Mutations in a minibinder against an HTH ArsR-type domain protein

A tryptophan set directly after a tyrosine, in a leucine-rich helical stretch, is the most distinctive residue of the site on this target, a bacterial HTH ArsR-type domain-containing protein. The binder is an 88-residue miniprotein with four helices. All structures and binding outcomes described here come from computational prediction, and none has been measured.

Target sequence: MVNYQTAVLDRTFAALADPTRRALLARLDEEEGLTVSELARPFPVSLPAIMKHLDVLSDAGLIERTKTGRTVTCQLKAAPMEQAMNWLARYERYWTEQLDRLAAFLEEDSWQANPASPSSGASKRRRRSSSRPGRSRKK

Starting binder: SSSEELEVFSFIARLMARRRGPLSDRGREFMERAEKVARLIKAAPDGDVEERVERQFEAMKRQAEEEGEDAEEAVRFIKRVILYLLSQ

Predicted starting complex, target first:
Amino acid sequence: MVNYQTAVLDRTFAALADPTRRALLARLDEEEGLTVSELARPFPVSLPAIMKHLDVLSDAGLIERTKTGRTVTCQLKAAPMEQAMNWLARYERYWTEQLDRLAAFLEEDSWQANPASPSSGASKRRRRSSSRPGRSRKK
Amino acid sequence: SSSEELEVFSFIARLMARRRGPLSDRGREFMERAEKVARLIKAAPDGDVEERVERQFEAMKRQAEEEGEDAEEAVRFIKRVILYLLSQ
């Protein structure tokens, strides 16, 4: 069963799955009121392909196009992306507590000021070269 | 794909952070915490840190199961964000 926030997330993610559409939005975030021609100019795709991308973004509510005479301008609409961030905010206390505990755990254990990994509190400093280059544990 | 989803989320979070508002502040704070965790994991000299972190995620998942499907998806999303950051 899909609630409203899940549906908004799905539409927003689907619209932004394409790297060209992400680049179009990023440009609209940087520059207000670009015409469709100005927006399309740096992209190595045909104008009809850009128009199809703009249709997808518009259908998702991520842009608005305004026609004045022969000119069409585009404006970014942030609301769907704000709603995606609202989903995180709903669980903010839970995520904050868990991420902060994990960070504290990592800061207090064997790697803070001590490069050796102590077991049972034993000190094993400087058994080999410093920890980065040869310390591959398999992942 | 899950890699594509993480690229989309990272794009949204970065774009919203640039706009500087109440919602962008929450996204920025989330990303800052996730990035801190990822940096600490990368800096860890101990070979079992990934296993310990995985146990923490499993505990988060079990707790989220009591809260419902939305909380479970949120835990999976947090884990994917951290794994993405570790892959960078």

Each round mutates the working design, meaning the best binder so far, and is compared with it. Mutated residues always belong to the binder.

Round 1. Lysine 36 in helix 2 is mutated to arginine. The lysine rests against target Ala103 and forms a salt bridge with Glu107. The modeled complex suggests that the mutation leaves binding essentially unchanged. Arg36 keeps the salt bridge but not the alanine contact, so either positive side chain appears to serve. The working design retains lysine.

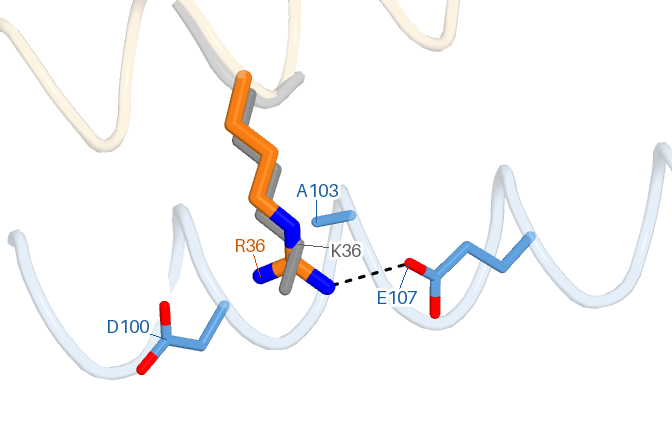
Lysine 36 (gray) to arginine (orange), with target Asp100, Ala103 and Glu107 in blue. Only one of the repeated predictions is pictured each time, with dashes for its possible hydrogen bonds; the text counts only contacts that most of the models share.

Round 2. Glycine 27 in helix 2, which only grazes target Met85, is mutated to alanine. The predicted binding outcome, relative to the working design, is a gain, and the mutation is kept. Ala27 lightly touches target Met85 and Leu88, while binder Met16 and Phe77 lose contact with target Ala78 and Leu88, respectively. With so little new packing, the benefit may come from alanine's greater tendency to form a helix.

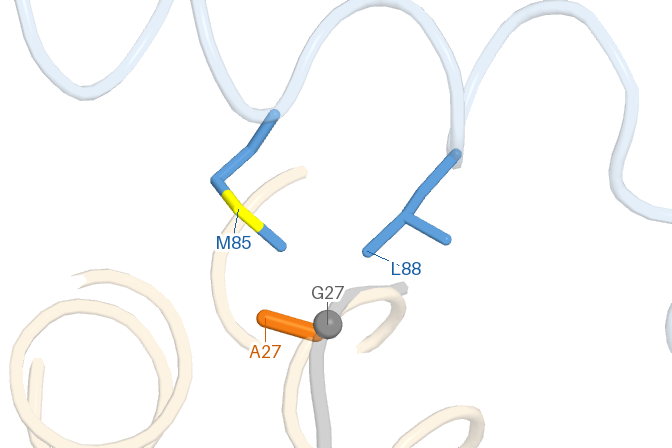
Glycine 27 to alanine, beside target Met85 and Leu88.

Round 3. Leucine 23, in the loop between helices 1 and 2, is mutated to isoleucine. The leucine lies against target Glu82, Met85 and Asn86. For this variant, we expect stronger binding than the working design's, and it is carried forward. Ile23 touches only Met85, and binder Ala74 gains a contact with target Tyr94. The smaller local footprint does not readily explain the improvement.

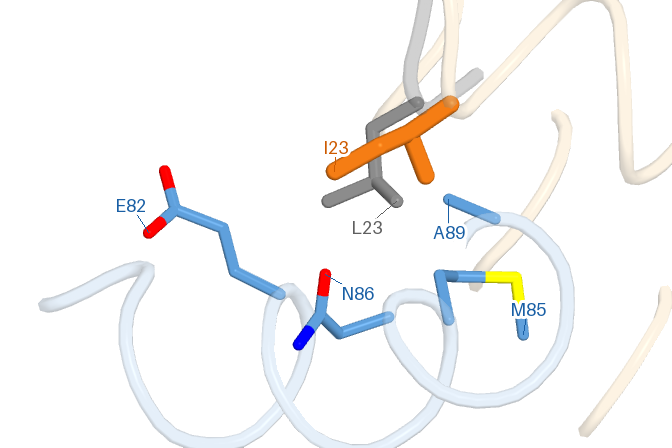
Leucine 23 to isoleucine, with target Glu82, Met85, Asn86 and Ala89.

Round 4. Two mutations are combined: methionine 16 to tyrosine in helix 1 and arginine 19 to tyrosine in the following loop. Met16 contacts target Met81 and Glu82, while Arg19 pairs with target Asp29 and touches Ala78. Assessed against the target, the variant shows a large loss in predicted affinity and is dropped. Tyr16 meets target Met85 instead, and Tyr19 has no stable partner. The lost salt bridge, the bulk of the rings, or both could be responsible.

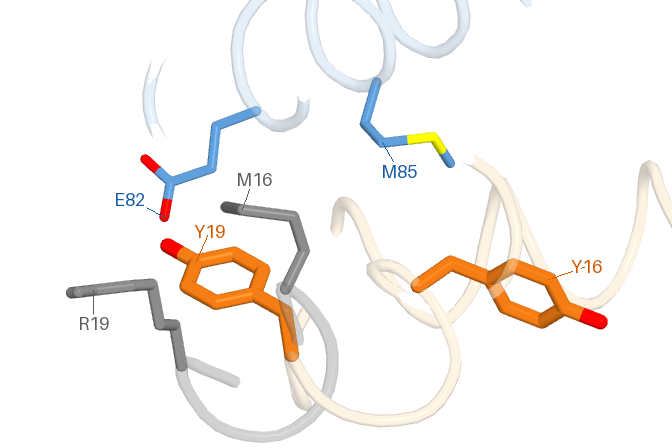
Methionine 16 to tyrosine and arginine 19 to tyrosine, with target Glu82 and Met85 and the old binder overlaid on the new pose.

Round 5. Isoleucine 23 returns to leucine, and arginine 26 in helix 2 is mutated to valine. Ile23 touches target Met85; Arg26 lies along target Leu88, Ala89 and Trp95 and forms a salt bridge with Glu92. The pair is expected to raise affinity and is adopted. Leu23 regains target Glu82 and Asn86, and Val26 keeps the nonpolar contacts without the salt bridge. Only Val26 distinguishes this binder from that of round 2, suggesting that this hydrophobic patch prefers a compact nonpolar side chain to a long charged one.

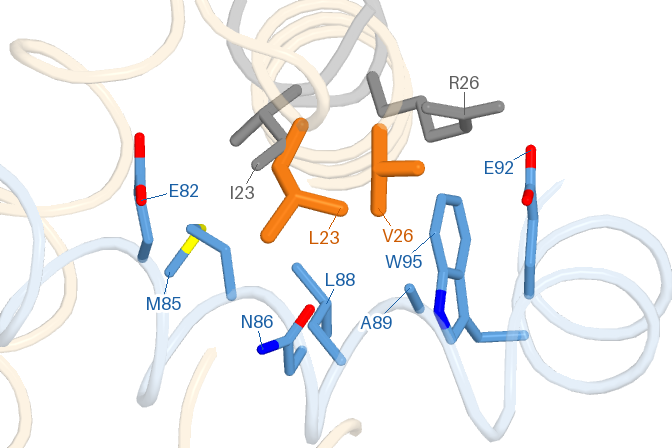
Arginine 26 to valine and isoleucine 23 to leucine, with target Glu82, Met85, Asn86, Leu88, Ala89, Glu92 and Trp95.

Round 6. Alanine 74 in helix 4, which touches target Tyr94, is mutated to isoleucine. The modeled complex suggests about the same binding as before, so alanine stays. Ile74 reaches target Trp87, Tyr91 and Trp95 as well as Tyr94. This aromatic cluster seems to have room for a larger side chain, though the contacts do not explain why the added packing brings no benefit.

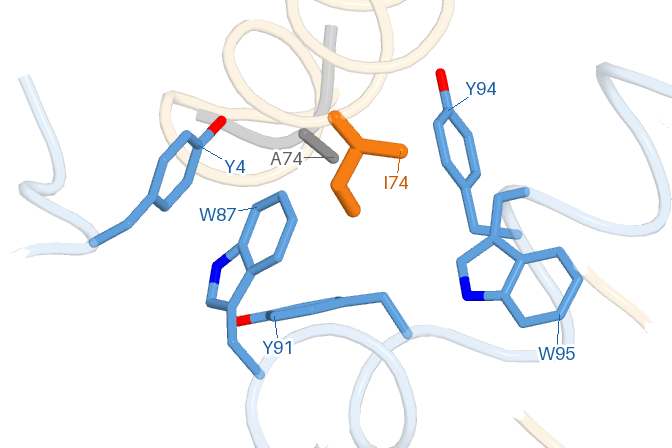
Alanine 74 to isoleucine, among target Tyr4, Trp87, Tyr91, Tyr94 and Trp95.

Round 7. Helix 1 receives glutamate 5 to alanine and isoleucine 12 to leucine. Glu5 brushes target Phe13, and Ile12 sits against target Phe13, Leu16 and Met81. The computed binding outcome is a large loss, and neither mutation is kept. Ala5 settles onto Phe13 and Leu12 adds target Met85, but binder Glu7, Leu15 and Glu73 lose their packing against target Arg22, Leu76 and Tyr4, respectively. Helix 1 may sit differently, although this round alone cannot apportion the effect.

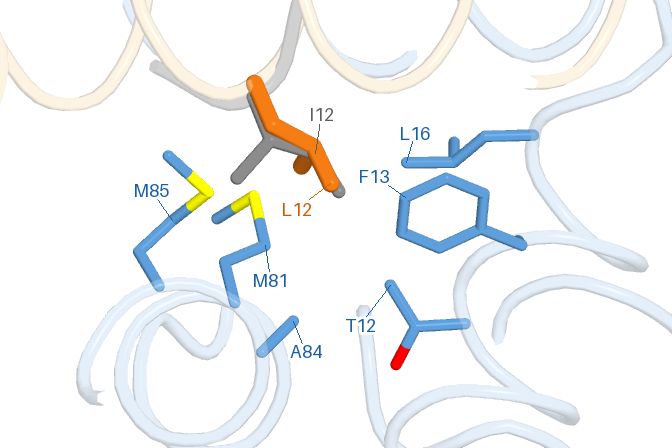
Isoleucine 12 to leucine, with target Phe13, Leu16, Met81 and Met85.

Round 8. Isoleucine 12, in contact with target Phe13, Leu16 and Met81, is mutated to leucine on its own. We expect this variant to bind more weakly than the working design, which stands. Leu12 adds target Thr12, but binder Glu7 and Leu15 again lose packing, and binder Met16 leaves target Met85. Moving the side chain's branch point probably disturbs the fit. The steeper decline in round 7 suggests that Ala5 adds a cost there.

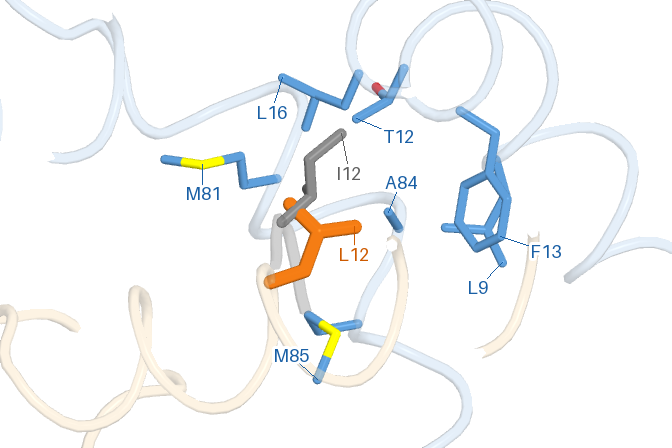
Isoleucine 12 to leucine, with target Leu9, Thr12, Phe13, Leu16, Met81 and Met85.

Round 9. Arginine 18, at the end of helix 1 and salt-bridged to target Asp29, is mutated to proline. Modeled against the target, the variant shows a large loss in affinity and is discarded. Pro18 makes no lasting target contact, and packing by binder Glu7, Leu15 and Glu73 is reduced. Proline removes both the charge and a backbone hydrogen-bond donor, so it may distort the helix as well as breaking the ion pair.

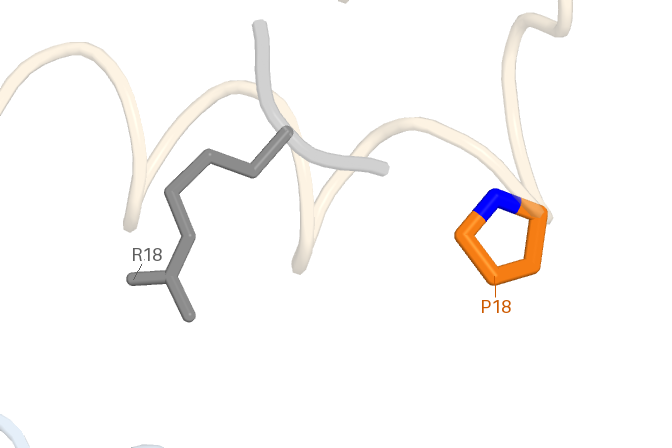
Arginine 18 to proline, with the old binder overlaid on the new pose and no target residue near enough to draw.

Round 10. Phenylalanine 30 in helix 2 is mutated to tyrosine. Its ring lies against target Leu88, Trp95 and Leu99. The mutation is expected to lower affinity sharply and is not kept. Tyr30 has the same partners, but contacts elsewhere disappear, including that of binder Ile78 with target Leu99. The likely cost is placing a hydroxyl group in nonpolar surroundings, where it sheds water with little compensation.

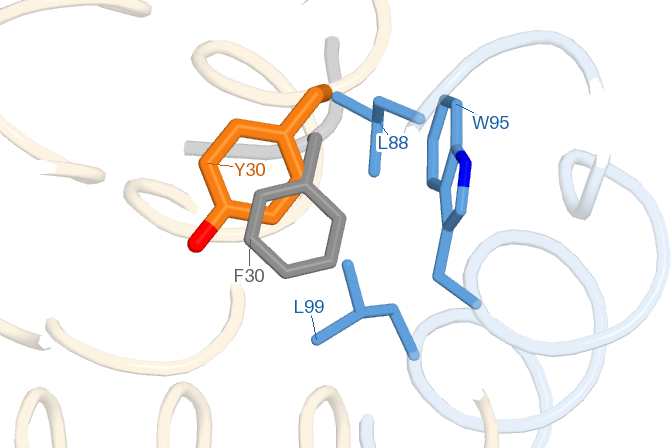
Phenylalanine 30 to tyrosine, against target Leu88, Trp95 and Leu99.

Round 11. Helix 4 receives alanine 74 to isoleucine and phenylalanine 77 to leucine. Ala74 touches target Tyr94, and Phe77 rests on target Trp87. The modeled complex suggests that the pair loosens binding, so the working design is unchanged. Ile74 again spans the aromatic cluster, while Leu77 only skims target Trp87 and Leu88. Since Ile74 alone is neutral, the loss of ring-to-ring packing is the more plausible cause.

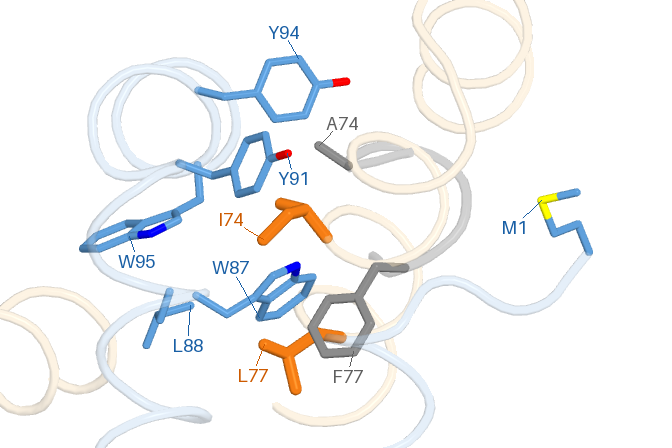
Alanine 74 to isoleucine and phenylalanine 77 to leucine, with target Trp87, Leu88, Tyr91, Tyr94 and Trp95.

Round 12. Phenylalanine 30, which contacts target Leu88, Trp95 and Leu99, is mutated to isoleucine. Compared with the working design, the predicted outcome is a large loss of binding, and phenylalanine stays. Ile30 reaches only Trp95. Binder Val26 parts from Leu88 and Trp95, while binder Ala74 and Phe77 now touch that tryptophan. Hydrophobicity alone seems insufficient here, as the shorter side chain cannot span the patch.

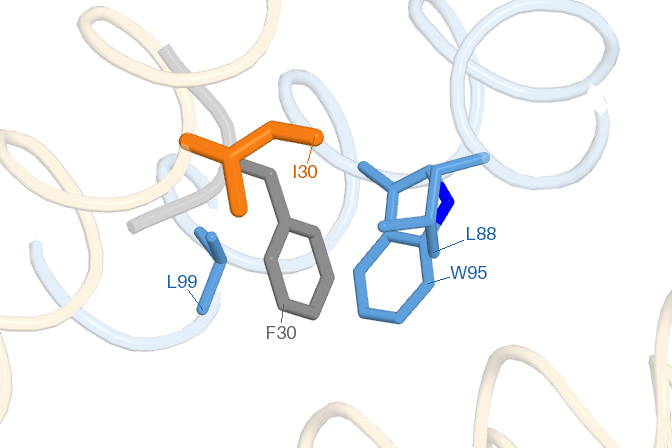
Phenylalanine 30 to isoleucine, with target Leu88, Trp95 and Leu99.

Round 13. Phenylalanine 9 in helix 1, lodged against target Phe13, Met85 and Leu88, is mutated to methionine. Evaluated against the target, the variant shows a steep fall in computed affinity and is set aside. Met9 retains only Phe13, and binder Glu4, Glu7 and Glu73 lose packing contacts. The rigid ring probably bridges separate target helices in a way that a slender, flexible chain cannot.

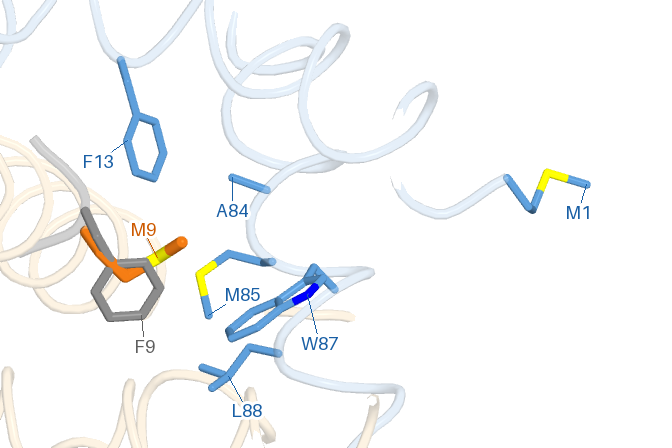
Phenylalanine 9 to methionine, with target Phe13, Ala84, Met85, Trp87 and Leu88.

Round 14. Arginine 33 to threonine in helix 2 is combined with alanine 71 to tyrosine in helix 4. Arg33 runs along target Thr96 and Leu99 to a salt bridge with Asp100, and Ala71 touches target Tyr94. The pair is expected to lower affinity greatly and is rejected. Thr33 keeps only Leu99. Tyr71 meets target Tyr91, Tyr94 and Trp95, but binder Asp70 loses Tyr91 and binder Val26 loses Trp95. The missing salt bridge and crowding by the new ring are both possible causes.

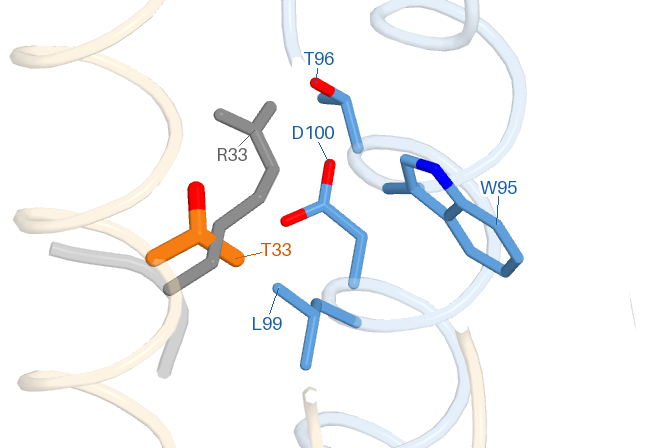
Arginine 33 to threonine, with target Trp95, Thr96, Leu99 and Asp100.

Round 15. Phenylalanine 30 to tyrosine is paired with glycine 68 to serine, in the loop before helix 4. Phe30 sits on target Leu88, Trp95 and Leu99, whereas Gly68 has no consistent target contact. The modeled complex suggests looser binding, and neither mutation is retained. Tyr30 keeps the ring's partners, and Ser68 finds none. The hydroxyl at position 30 is again the likely burden; the contacts do not clearly explain why the loss is milder than in round 10.

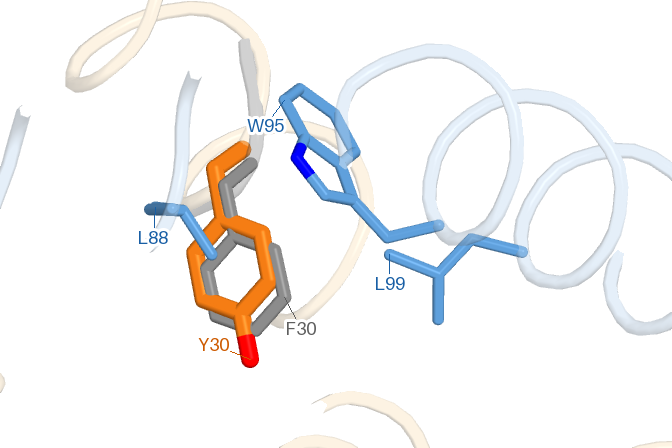
Phenylalanine 30 to tyrosine, beside target Leu88, Trp95 and Leu99.

Round 16. Leucine 15 to threonine in helix 1 is paired with glycine 68 to serine. Leu15 touches target Asp29, Leu76 and Met81, and Gly68 lacks a regular partner. The predicted binding outcome is a wash, so the working design stands. Thr15 keeps only Met81, Ser68 remains unengaged, binder Ile12 gains target Ala84, and binder Glu4 loses target Ala17. Position 15 may tolerate a smaller, more polar residue, unless the serine is offsetting a cost.

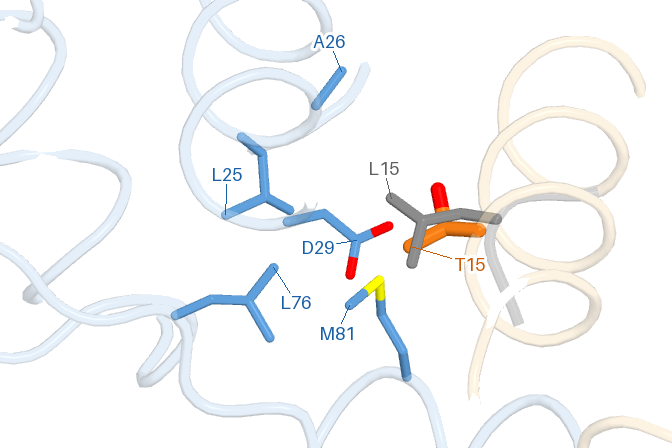
Leucine 15 to threonine, with target Leu25, Ala26, Asp29, Leu76 and Met81.

Round 17. Glutamine 63 to glycine in helix 3 accompanies alanine 74 to isoleucine. Gln63 hydrogen-bonds to target Arg101, and Ala74 touches target Tyr94. For this variant, we expect weaker binding than the working design's, and it is not adopted. Gly63 loses hold of the target, while Ile74 contacts the same aromatic residues as in round 6. Given that round's neutral result, the lost hydrogen bond or a helix loosened by glycine is the likelier explanation.

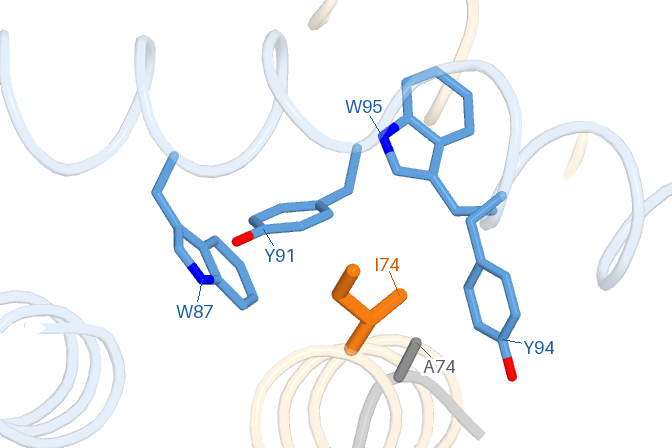
Alanine 74 to isoleucine, with target Trp87, Tyr91, Tyr94 and Trp95.

Round 18. Isoleucine 12, seated against target Phe13, Leu16 and Met81, is mutated to methionine. Assessed against the target, the variant shows a loss in predicted affinity, and isoleucine stays. Met12 extends to target Ala84 and Met85, but binder Glu7 and Glu73 no longer nestle against target Arg22 and Tyr4. As with leucine, a wider reach seems not to replace the fit of the β-branched isoleucine.

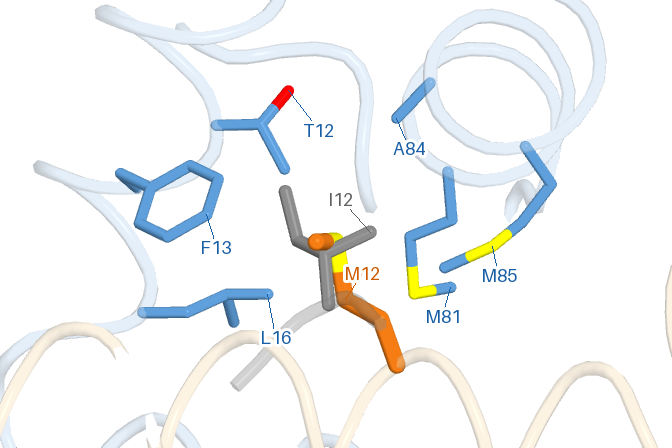
Isoleucine 12 to methionine, with target Thr12, Phe13, Leu16, Met81, Ala84 and Met85.

Round 19. Methionine 60 in helix 3, which leans on target Gln98, is mutated to arginine. The mutation is expected to lower affinity and is not kept. Arg60 preserves the contact and adds a hydrogen bond to Gln98, but brings its positive charge close to target Arg101. That repulsion probably outweighs the new bond.

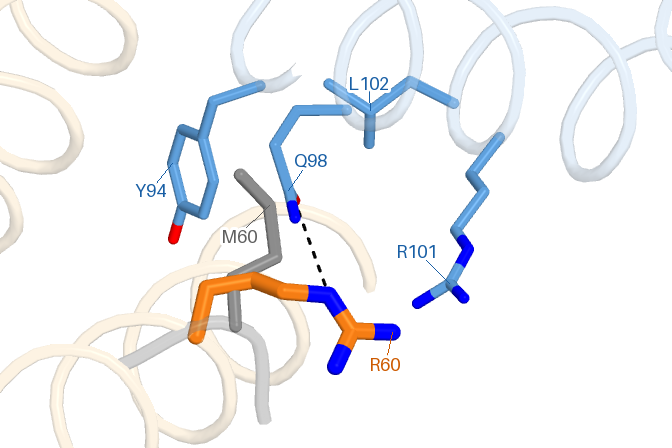
Methionine 60 to arginine, with target Tyr94, Gln98, Arg101 and Leu102.

The best design overall is the one from round 5, which differs from the start by arginine 26 to valine and glycine 27 to alanine. It is predicted to bind far better than the starting binder, and its interface is modeled with confidence.

Final binder: SSSEELEVFSFIARLMARRRGPLSDVAREFMERAEKVARLIKAAPDGDVEERVERQFEAMKRQAEEEGEDAEEAVRFIKRVILYLLSQ

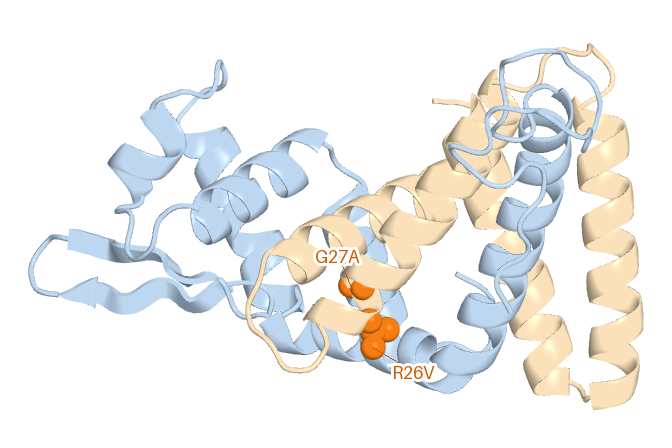
The whole final complex, with the target in pale blue, the binder in pale orange and the side chains that differ from the start as orange spheres.

Against this target, the predictions favor a closely fitted hydrophobic center. Binder Phe9 spans target Phe13, Met85 and Leu88; β-branched binder Ile12 fits against target Phe13, Leu16 and Met81; and binder Phe30 covers target Leu88, Trp95 and Leu99. Beside these, a compact valine is preferred at binder position 26 and a helix-forming alanine at 27, with leucine or isoleucine at 23. An aromatic ring at 77 probably suits target Trp87.

Around this center, the predictions favor complementary polar groups, most directly binder Arg18 opposite target Asp29. Combined mutations give less certain support to binder Arg19, Arg33 and Gln63, which face target Asp29, Asp100 and Arg101, respectively. Binder position 36 accepts lysine or arginine, and 74 accepts alanine or isoleucine. The predictions disfavor replacing the phenylalanines at 9 and 30, even with tyrosine at 30, as well as leucine or methionine at 12, proline at 18, and a positive charge at 60 next to target Arg101. They reward matching shape and charge more consistently than added contact.